# Editing an antibody Fv against a DUF3224 domain-containing protein

Target, a DUF3224 domain-containing protein: MDTTETITARFEVTGWDPEPLAGLDGDWVGAIVMRKRYTEGLVGESVAHFVSSGTEEGGRGYLAAERVTGALPDGRNGSFTVHHGALQHPDDPSAFGYIVPGTGTGDFAAFRGEARILHDERGPFFVLSLAG

Starting VH and VL, each numbered sequentially: VH: QVQLKQSGPGLVQPSQSLSITCTVSGFSLDDYAVHWVRQSPGKGLEWLGLIIYGGITFYSPAFISRLSISEDNSKSQVFFKMNSLQADDTAIYFCARGDVFNPYINMDYWGQGTSVTVSS VL: DIVMTQSQKFMSTTVGDRVSITCKASQNVYTFVAWYQQKPGQSPKLLIYSASNRITGVPDRFTGSGSGTDFTLTISNMQSEDLADYFCQQGLSTNDRTFGGGTKLEIK

Backbone model:
């Protein structure tokens, strides 16, 4: 079977706290800890560690590692890790994301595939495209 | 270049709502946060809340029950609304820019302030 | 709620002096402290973030130091335009940002 399962998981941001970076010289990168609550499609929470860079002249971007813990409506539950990032530049608005294979626990032990953050009028959500 | 310009009423009656608009220029609300702070002789500077890209809001616990911050990115405007004002809410209210990409900078450019008096 | 205490509300000084303004946090705030200058009738102006990093355009005579709970803003070679109120502010968490009560520099 080659059918990809898709999970759409809505979240709210519940924390956005600066984090010190050891060995940092200057201001070319900053770090935050973002906390999320997943309210629909997956019910749970996550902690995401962001590093970000940008200048007033142009190029801006972030990388994040996020640990999601929760349950699906069908009763599956567990944890998994997502790596994701984006460029925030008018001429190059690229983004990427994936579930890190082998980081899943419980019913999510085999989780792998693409992860994307999208927005609509109701706010942000993850789309997880699970690979078989 | 970076500017935050504030508008809103200077005189508010007790138990009514305060609304202030902060219009920003020289930067995008997509890239920066906007904080709200007030200053009074009795309580000094008090942080009230902020809004971050995408409409994410955080409020001081002391004000969360009566404070609402929203934005319209297409107009470069941030809207501050506080309900149920009393005499001790008399203060100068400021909006201020915070850097999203350098999260260690909380409030680098400030609006001119809106002087608000609460009296009957 | 993290309390930021500036124990001196007023400090008398003269042009050319070295002035040190202290700020004490009620708990560990790491280096997440900012310093602001405010002149009469004006909005606060950010001088220092992360305890010791000067914002671009702030003169070298302004130096921030400290970590944990004890923080200091030092003005070397005090100038007349430096007469102002000075506030510290902690930013440890997004919804708990608090300011010190301020220190006003006055001419002796």
């Amino acid at each position: 079977m080659d059918t990809t399962e898709t999970i759409t998981a809505r979240f709210e941001v519940t924390g956005w706290d600066p984090e010190p970076l050891a060995g940092l010289d200057g201001d070319w990168v900053g770090a935050i800890v973002m906390r999320k609550r997943y309210t629909e499609g997956l019910v749970g929470e996550s902690v995401a560690h962001f590093v970000s860079s940008g200048t007033e002249e142009g190029g801006r971007g972030y990388l994040a590692a996020e640990r999601v813990t929760g349950a699906l409506p069908d009763g599956r539950n567990g944890s998994f890790t997502v790596h994701h990032g984006a460029l925030q530049h008018p001429d190059d608005p690229s983004a990427f994301g994936y579930i890190v294979p082998g980081t899943g626990t419980g019913d999510f032990a085999a989780f792998r595939g693409e992860a994307r953050i999208l927005h609509d009028e109701r706010g942000p959500f993850f789309v997880l495209s699970l690979a078989g | 270049q970076v500017q935050l310009k504030q508008s809103g009423p200077g005189l508010v009656q007790p138990s009514q709502s305060l609304s202030i608009t902060c219009t920003v220029s020289g930067f995008s609300l997509d890239d920066y946060a906007v904080h709200w702070v007030r200053q009074s002789p009795g309580k000094g500077l008090e942080w009230l809340g902020l809004i971050i890209y995408g409409g994410i809001t955080f409020y001081s616990p002391a004000f969360i029950s009566r404070l609402s911050i929203s934005e319209d990115n297409s107009k470069s405007q941030v809207f501050f609304k506080m309900n149920s004002l009393q005499a001790d809410d008399t203060a100068i209210y400021f909006c201020a820019r915070g850097d999203v990409f350098n999260p260690y900078i909380n409030m680098d450019y400030w609006g001119q302030g809106t002087s608000v008096t609460v009296s009957s | 709620d993290i309390v930021m205490t500036q124990s001196q509300k007023f400090m008398s000084t003269t042009v050319g002096d070295r002035v040190s303004i202290t700020c004490k946090a009620s708990q560990n705030v790491y280096t997440f402290v900012a310093w602001y200058q405010q002149k009469p009738g004006q909005s606060p102006k950010l001088l220092i973030y992360s305890a010791s990093n000067r914002i671009t355009g702030v003169p070298d005579r302004f130096t921030g130091s400290g970590s944990g709970t004890d923080f200091t803003l030092t003005i070397s070679n005090m100038q007349s335009e430096d007469l102002a109120d000075y506030f510290c502010q902690q930013g440890l968490s997004t919804n708990d940002r608090t300011f010190g009560g301020g220190t006003k520099l006055e001419i002796k």

All structures and binding outcomes here are computed predictions, not measurements.

## 1. VH p.Asp30Glu

VH Asp30, in CDR-H1, only grazed target Gln88. Our model estimated that lengthening it to glutamate left binding essentially unchanged. Glu30 made the same marginal contact, and the starting design remained the template for further edits.

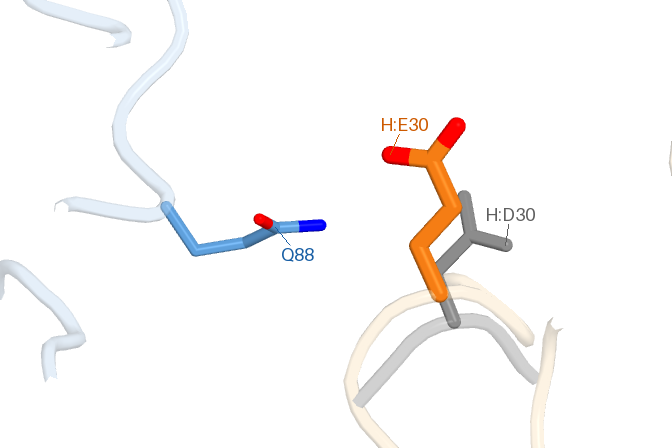
VH p.Asp30Glu beside target Gln88, with the old side chain gray, the new one orange and target residues blue. Throughout, dashed lines are the polar contacts of just the one model drawn; only those that persist from model to model count as bonds in the text.

## 2. VL p.Phe32Pro

VL Phe32, in CDR-L1, lay against target Pro18, Glu19 and Pro20. The predicted binding call was a large loss, so the template stayed. Pro32 could not be placed reliably. Proline restricts the backbone and may have distorted the loop.

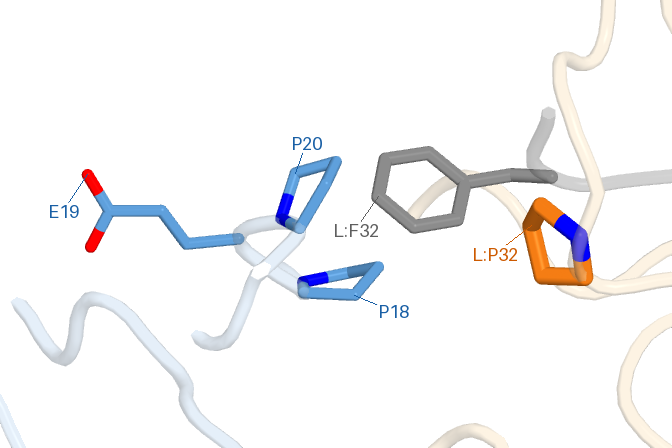
VL p.Phe32Pro with target Pro18, Glu19 and Pro20.

## 3. VH p.Phe101Thr + VH p.Pro103His

In CDR-H3, VH Phe101 nestled among target Ser52, Arg60, Gly61 and Gln88, its backbone hydrogen-bonded to Ser52. VH Pro103 rested on target Gly30, Ala31 and Ile32. This candidate was predicted to bind less tightly than the template and was dropped.

Thr101 touched target Ser52 and Ser53 and hydrogen-bonded to Arg60, while His103 met target Asp27. Neighboring residues gained contacts, but these apparently could not replace the fit of the original rings against the target's strands.

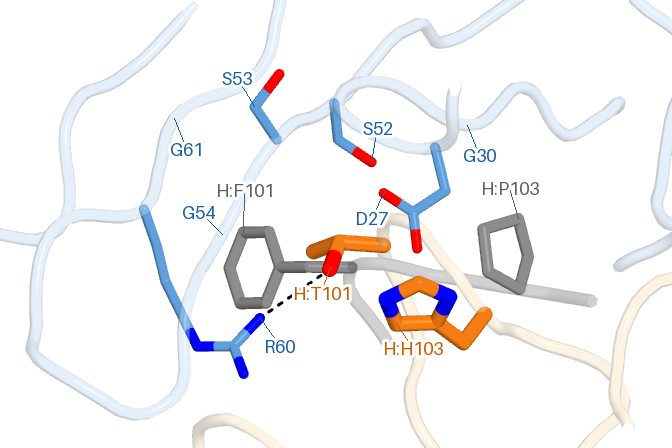
VH p.Phe101Thr + VH p.Pro103His with target residues including Asp27, Gly30, Ser52 and Arg60.

## 4. VH p.Phe101His + VL p.Gly91Gln

VH Phe101 filled its site beside target Arg60, while VL Gly91, in CDR-L3, brushed target Pro18. With both edits introduced, the Fv became a weaker binder in the model, and the template stood.

His101 kept the backbone bond to target Ser52 but otherwise leaned only on Arg60, against which VH Tyr32 no longer packed. Gln91 remained peripheral. The smaller, more polar ring probably filled the site less well, though neither edit was tested alone.

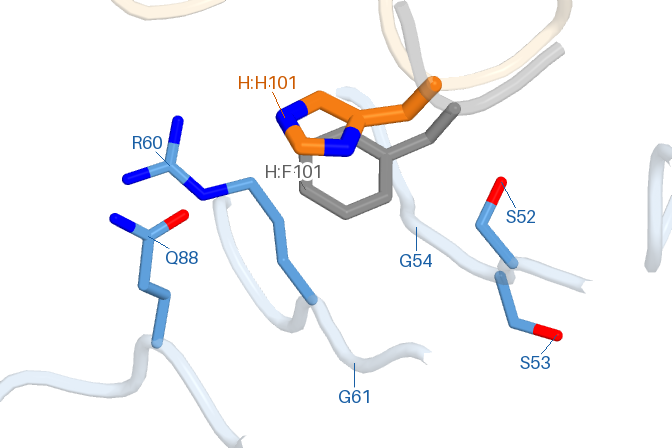
VH p.Phe101His with target residues including Ser52, Arg60, Gly61 and Gln88.

## 5. VH p.Ile56Lys + VH p.Phe101Ala

VH Ile56, in CDR-H2, touched target Val13, and VH Phe101 spanned target Ser52, Arg60, Gly61 and Gln88. Our model estimated that the pair sharply diminished binding, so neither was kept.

Lys56 stayed against target Val13 and added a hydrogen bond to its backbone. Ala101 retained only the target Ser52 bond and Arg60 contact. Losing the phenyl ring was a likely cost, although lysine may have contributed.

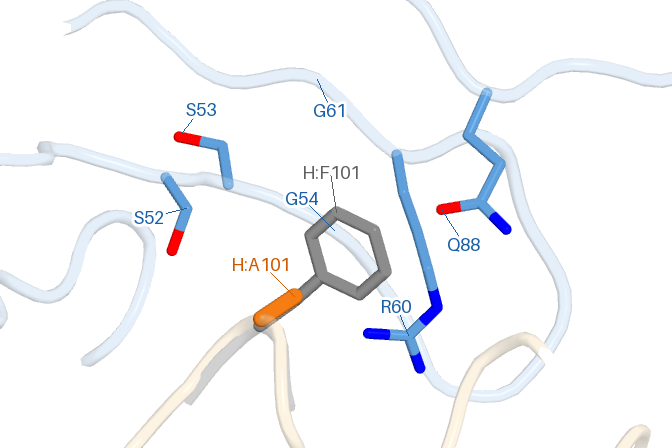
VH p.Phe101Ala with target residues including Ser52, Arg60, Gly61 and Gln88.

## 6. VH p.Gly54Asp

VH Gly54, in CDR-H2, had no lasting contact with the target. The computed binding call was a gain, and this candidate became the template.

Asp54 hydrogen-bonded to target His119. A short carboxylate suits a histidine partner, and this bond seemingly outweighed the loss of contact between VH Val100 and target Trp16.

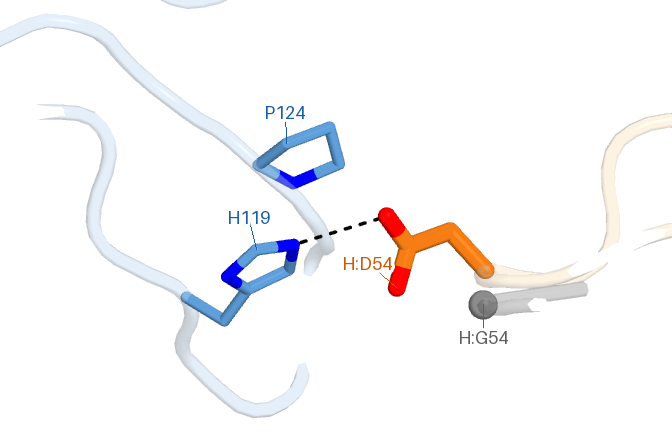
VH p.Gly54Asp with target His119 and Pro124.

## 7. VL p.Phe32Ile + VL p.Leu92Ile

VL Phe32 covered target Pro18 through Pro20, and VL Leu92, in CDR-L3, skimmed target Pro18. This variant was predicted to bind about as tightly as the template, which was retained.

VL Ile32 reached only target Pro18, which VH Pro103 now touched too, and Ile92 stayed marginal. An aromatic ring at VL 32 thus appeared dispensable here, perhaps because another hydrophobic side chain took its place.

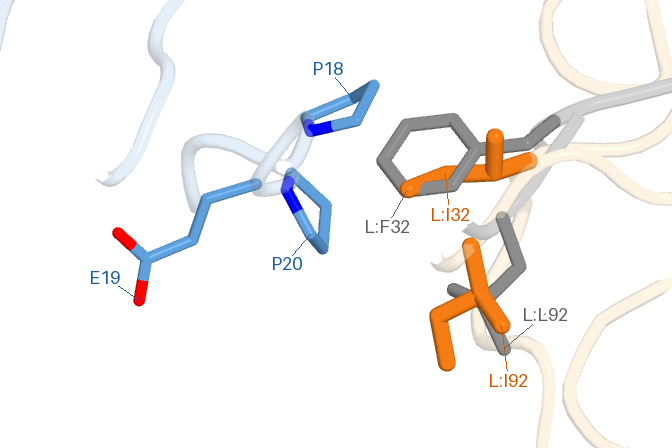
VL p.Phe32Ile + VL p.Leu92Ile with target Pro18, Glu19 and Pro20.

## 8. VH p.Asn102Arg + VL p.Thr94Ser

VH Asn102, in CDR-H3, scarcely reached target Asp27. VL Thr94, in CDR-L3, hydrogen-bonded to the backbone of target Trp16 and, through its own backbone, to Asp17. Once edited, the Fv became a tighter predicted binder and the new template.

Arg102 formed a salt bridge with target Asp27 and lay along target Gly54. Ser94 traded the Trp16 bond for packing and added a hydrogen bond to Asp17. VH Val100 regained target Trp16, and VH Phe101 reached target Tyr62. The charge pair plausibly helped, but the two edits could not be separated.

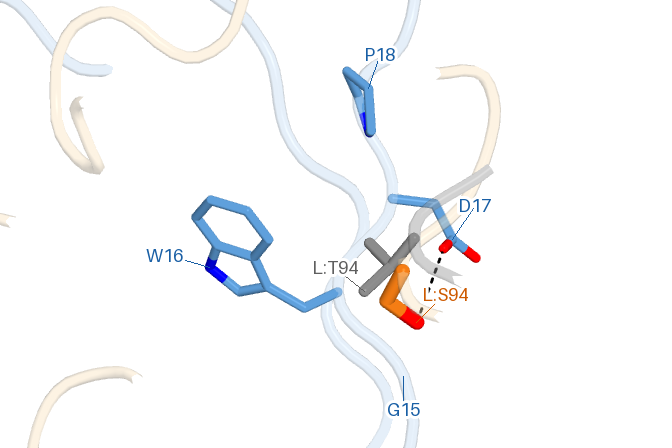
VL p.Thr94Ser with target Gly15, Trp16, Asp17 and Pro18.

## 9. VH p.Asp54His + VH p.Val100Thr

VH Asp54 bonded to target His119 and touched Pro124, while VH Val100, in CDR-H3, sat against target Trp16. Our model estimated that these edits greatly weakened binding, and they were discarded.

His54 touched target His119 without the hydrogen bond, and Thr100 still met target Trp16. VH Arg102 lost its salt bridge, and VH Pro103 and Tyr104 lost some packing. The missing bond, a polar group beside tryptophan, or a shifted CDR-H3 could have been responsible.

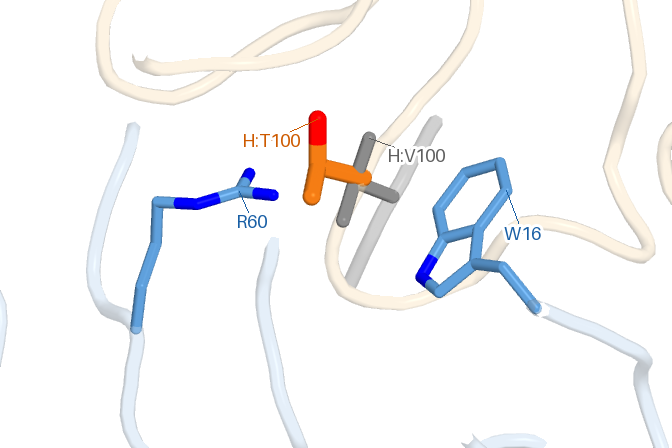
VH p.Val100Thr with target Trp16 and Arg60.

## 10. VH p.Asp54Glu + VL p.Phe32Tyr

VH Asp54 engaged target His119 and Pro124, and VL Phe32 lined target Pro18 through Pro20. The predicted call was a large loss, leaving the template in place.

Glu54 still bonded to target His119 but left Pro124, and VL Tyr32 touched only target Pro18. CDR-H3 also lost contact with target Gly30, Gly54 and Gly61. Isoleucine had similarly narrowed the VL 32 contacts without penalty, so the added length of either new side chain may instead have displaced the Fv.

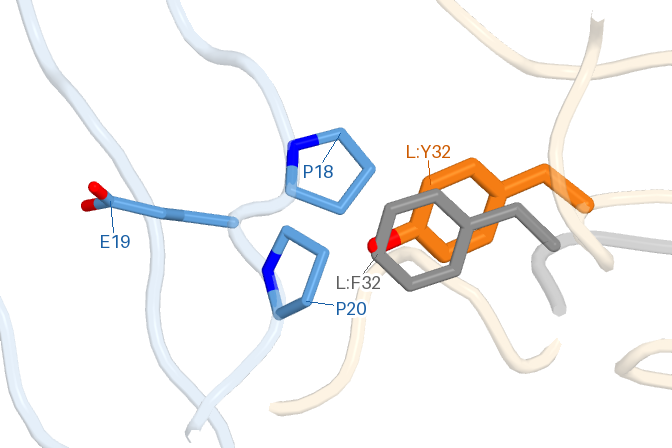
VL p.Phe32Tyr with target Pro18, Glu19 and Pro20.

## 11. VH p.Gly98His + VL p.Tyr30Thr

VH Gly98, in CDR-H3, made no consistent target contact, and VL Tyr30, in CDR-L1, rested on target Pro20. This candidate was predicted to bind more tightly than the template and replaced it.

His98 settled against target Trp16, while Thr30 preserved the Pro20 contact. Extra packing around the tryptophan was a plausible cause, though the VL edit may also have mattered.

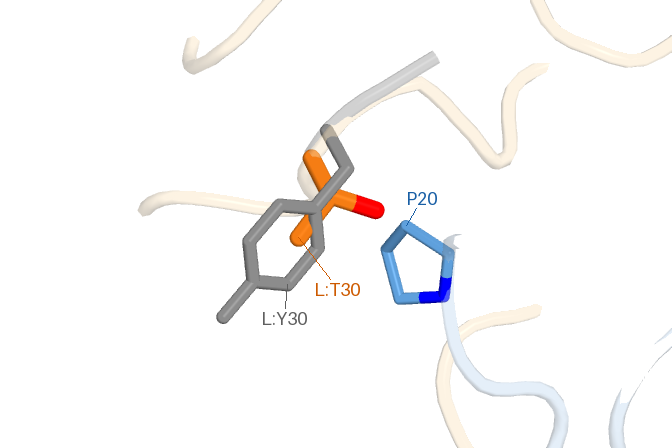
VL p.Tyr30Thr with target Pro20.

## 12. VL p.Gly91Ser

VL Gly91 lay at the fringe of target Pro18. With serine introduced, the modeled Fv became neither a tighter nor a weaker binder, and the template was kept. Ser91 was equally peripheral, and its hydroxyl apparently found no target partner.

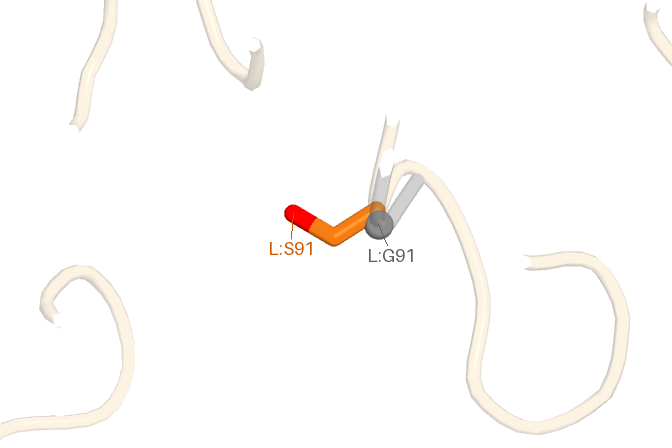
VL p.Gly91Ser, with no target residue near enough to draw.

## 13. VL p.Tyr49Gly + VL p.Ser94Lys

Framework residue VL Tyr49 touched and hydrogen-bonded to target Asp27, while VL Ser94 engaged target Trp16 and Asp17. Our model estimated that the pair diminished binding, so it was set aside.

Gly49 lost hold of the target. Lys94 moved against target Gly15 and kept only its backbone bond to Asp17, and VH Tyr104 left target Pro18. Each edit removed a hydroxyl suited to an aspartate partner, so either could explain the loss.

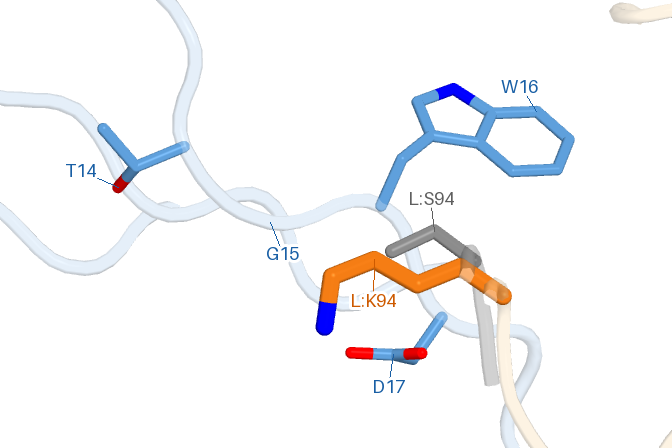
VL p.Ser94Lys with target Thr14, Gly15, Trp16 and Asp17.

## 14. VH p.Asp30Thr + VH p.Tyr53Pro

VH Asp30 brushed target Gln88, and VH Tyr53, in CDR-H2, grazed target Met34. The computed call was no appreciable change, and the template stood. Thr30 stayed marginal and Pro53 had no stable contact, suggesting that neither position contributed much.

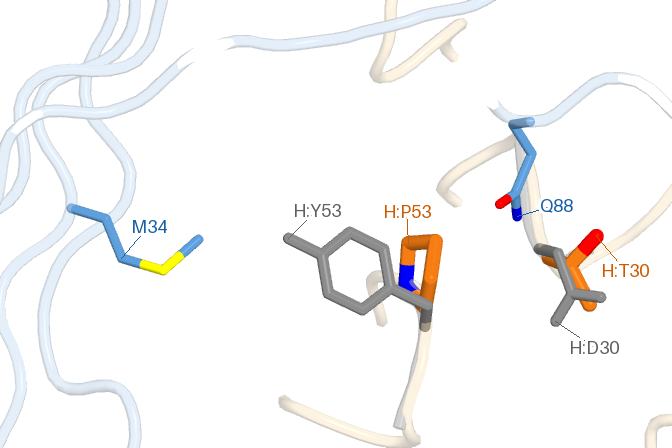
VH p.Asp30Thr + VH p.Tyr53Pro with target Met34 and Gln88.

## The final design and what the predictions favor

Candidate 11 was the best overall, carrying VH p.Gly54Asp + p.Gly98His + p.Asn102Arg and VL p.Tyr30Thr + p.Thr94Ser. It was predicted to bind far better than the start, with a confidently modeled interface.

Final sequence: VH: QVQLKQSGPGLVQPSQSLSITCTVSGFSLDDYAVHWVRQSPGKGLEWLGLIIYDGITFYSPAFISRLSISEDNSKSQVFFKMNSLQADDTAIYFCARHDVFRPYINMDYWGQGTSVTVSS VL: DIVMTQSQKFMSTTVGDRVSITCKASQNVTTFVAWYQQKPGQSPKLLIYSASNRITGVPDRFTGSGSGTDFTLTISNMQSEDLADYFCQQGLSSNDRTFGGGTKLEIK

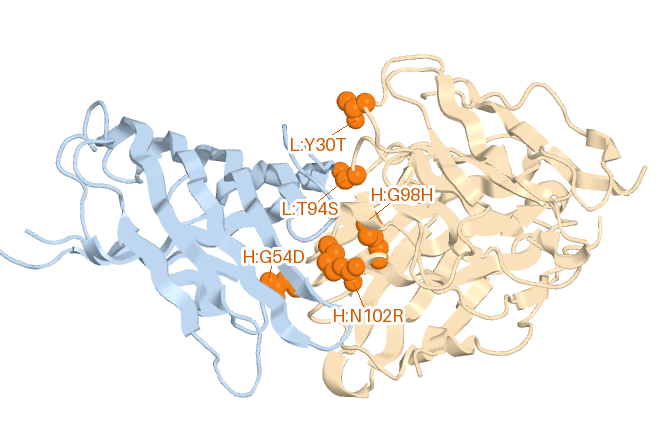
The final complex, with the target pale blue, the Fv pale orange and side chains differing from the start as orange spheres.

The predictions favored a CDR-H3 that fits closely against the target's strands: a large hydrophobic ring at VH 101, with VH Pro103 and Tyr104 alongside. Target Trp16 was surrounded by VH Ile52, Phe58, His98 and Val100. Polar partners completed the fit: a short acid at VH 54 for target His119, arginine at VH 102 and tyrosine at VL 49 for target Asp27, and a small hydroxyl side chain at VL 94 for target Asp17.

They disfavored proline at VL 32. In paired edits, where blame remained uncertain, they also disfavored shrinking VH Phe101, replacing VH Asp54 while adding a hydroxyl at VH 100 or VL 32, and removing the hydroxyl side chains at VL 49 and 94. Edits at the fringe positions VH 30 and 53 and VL 91 and 92 brought no predicted gain.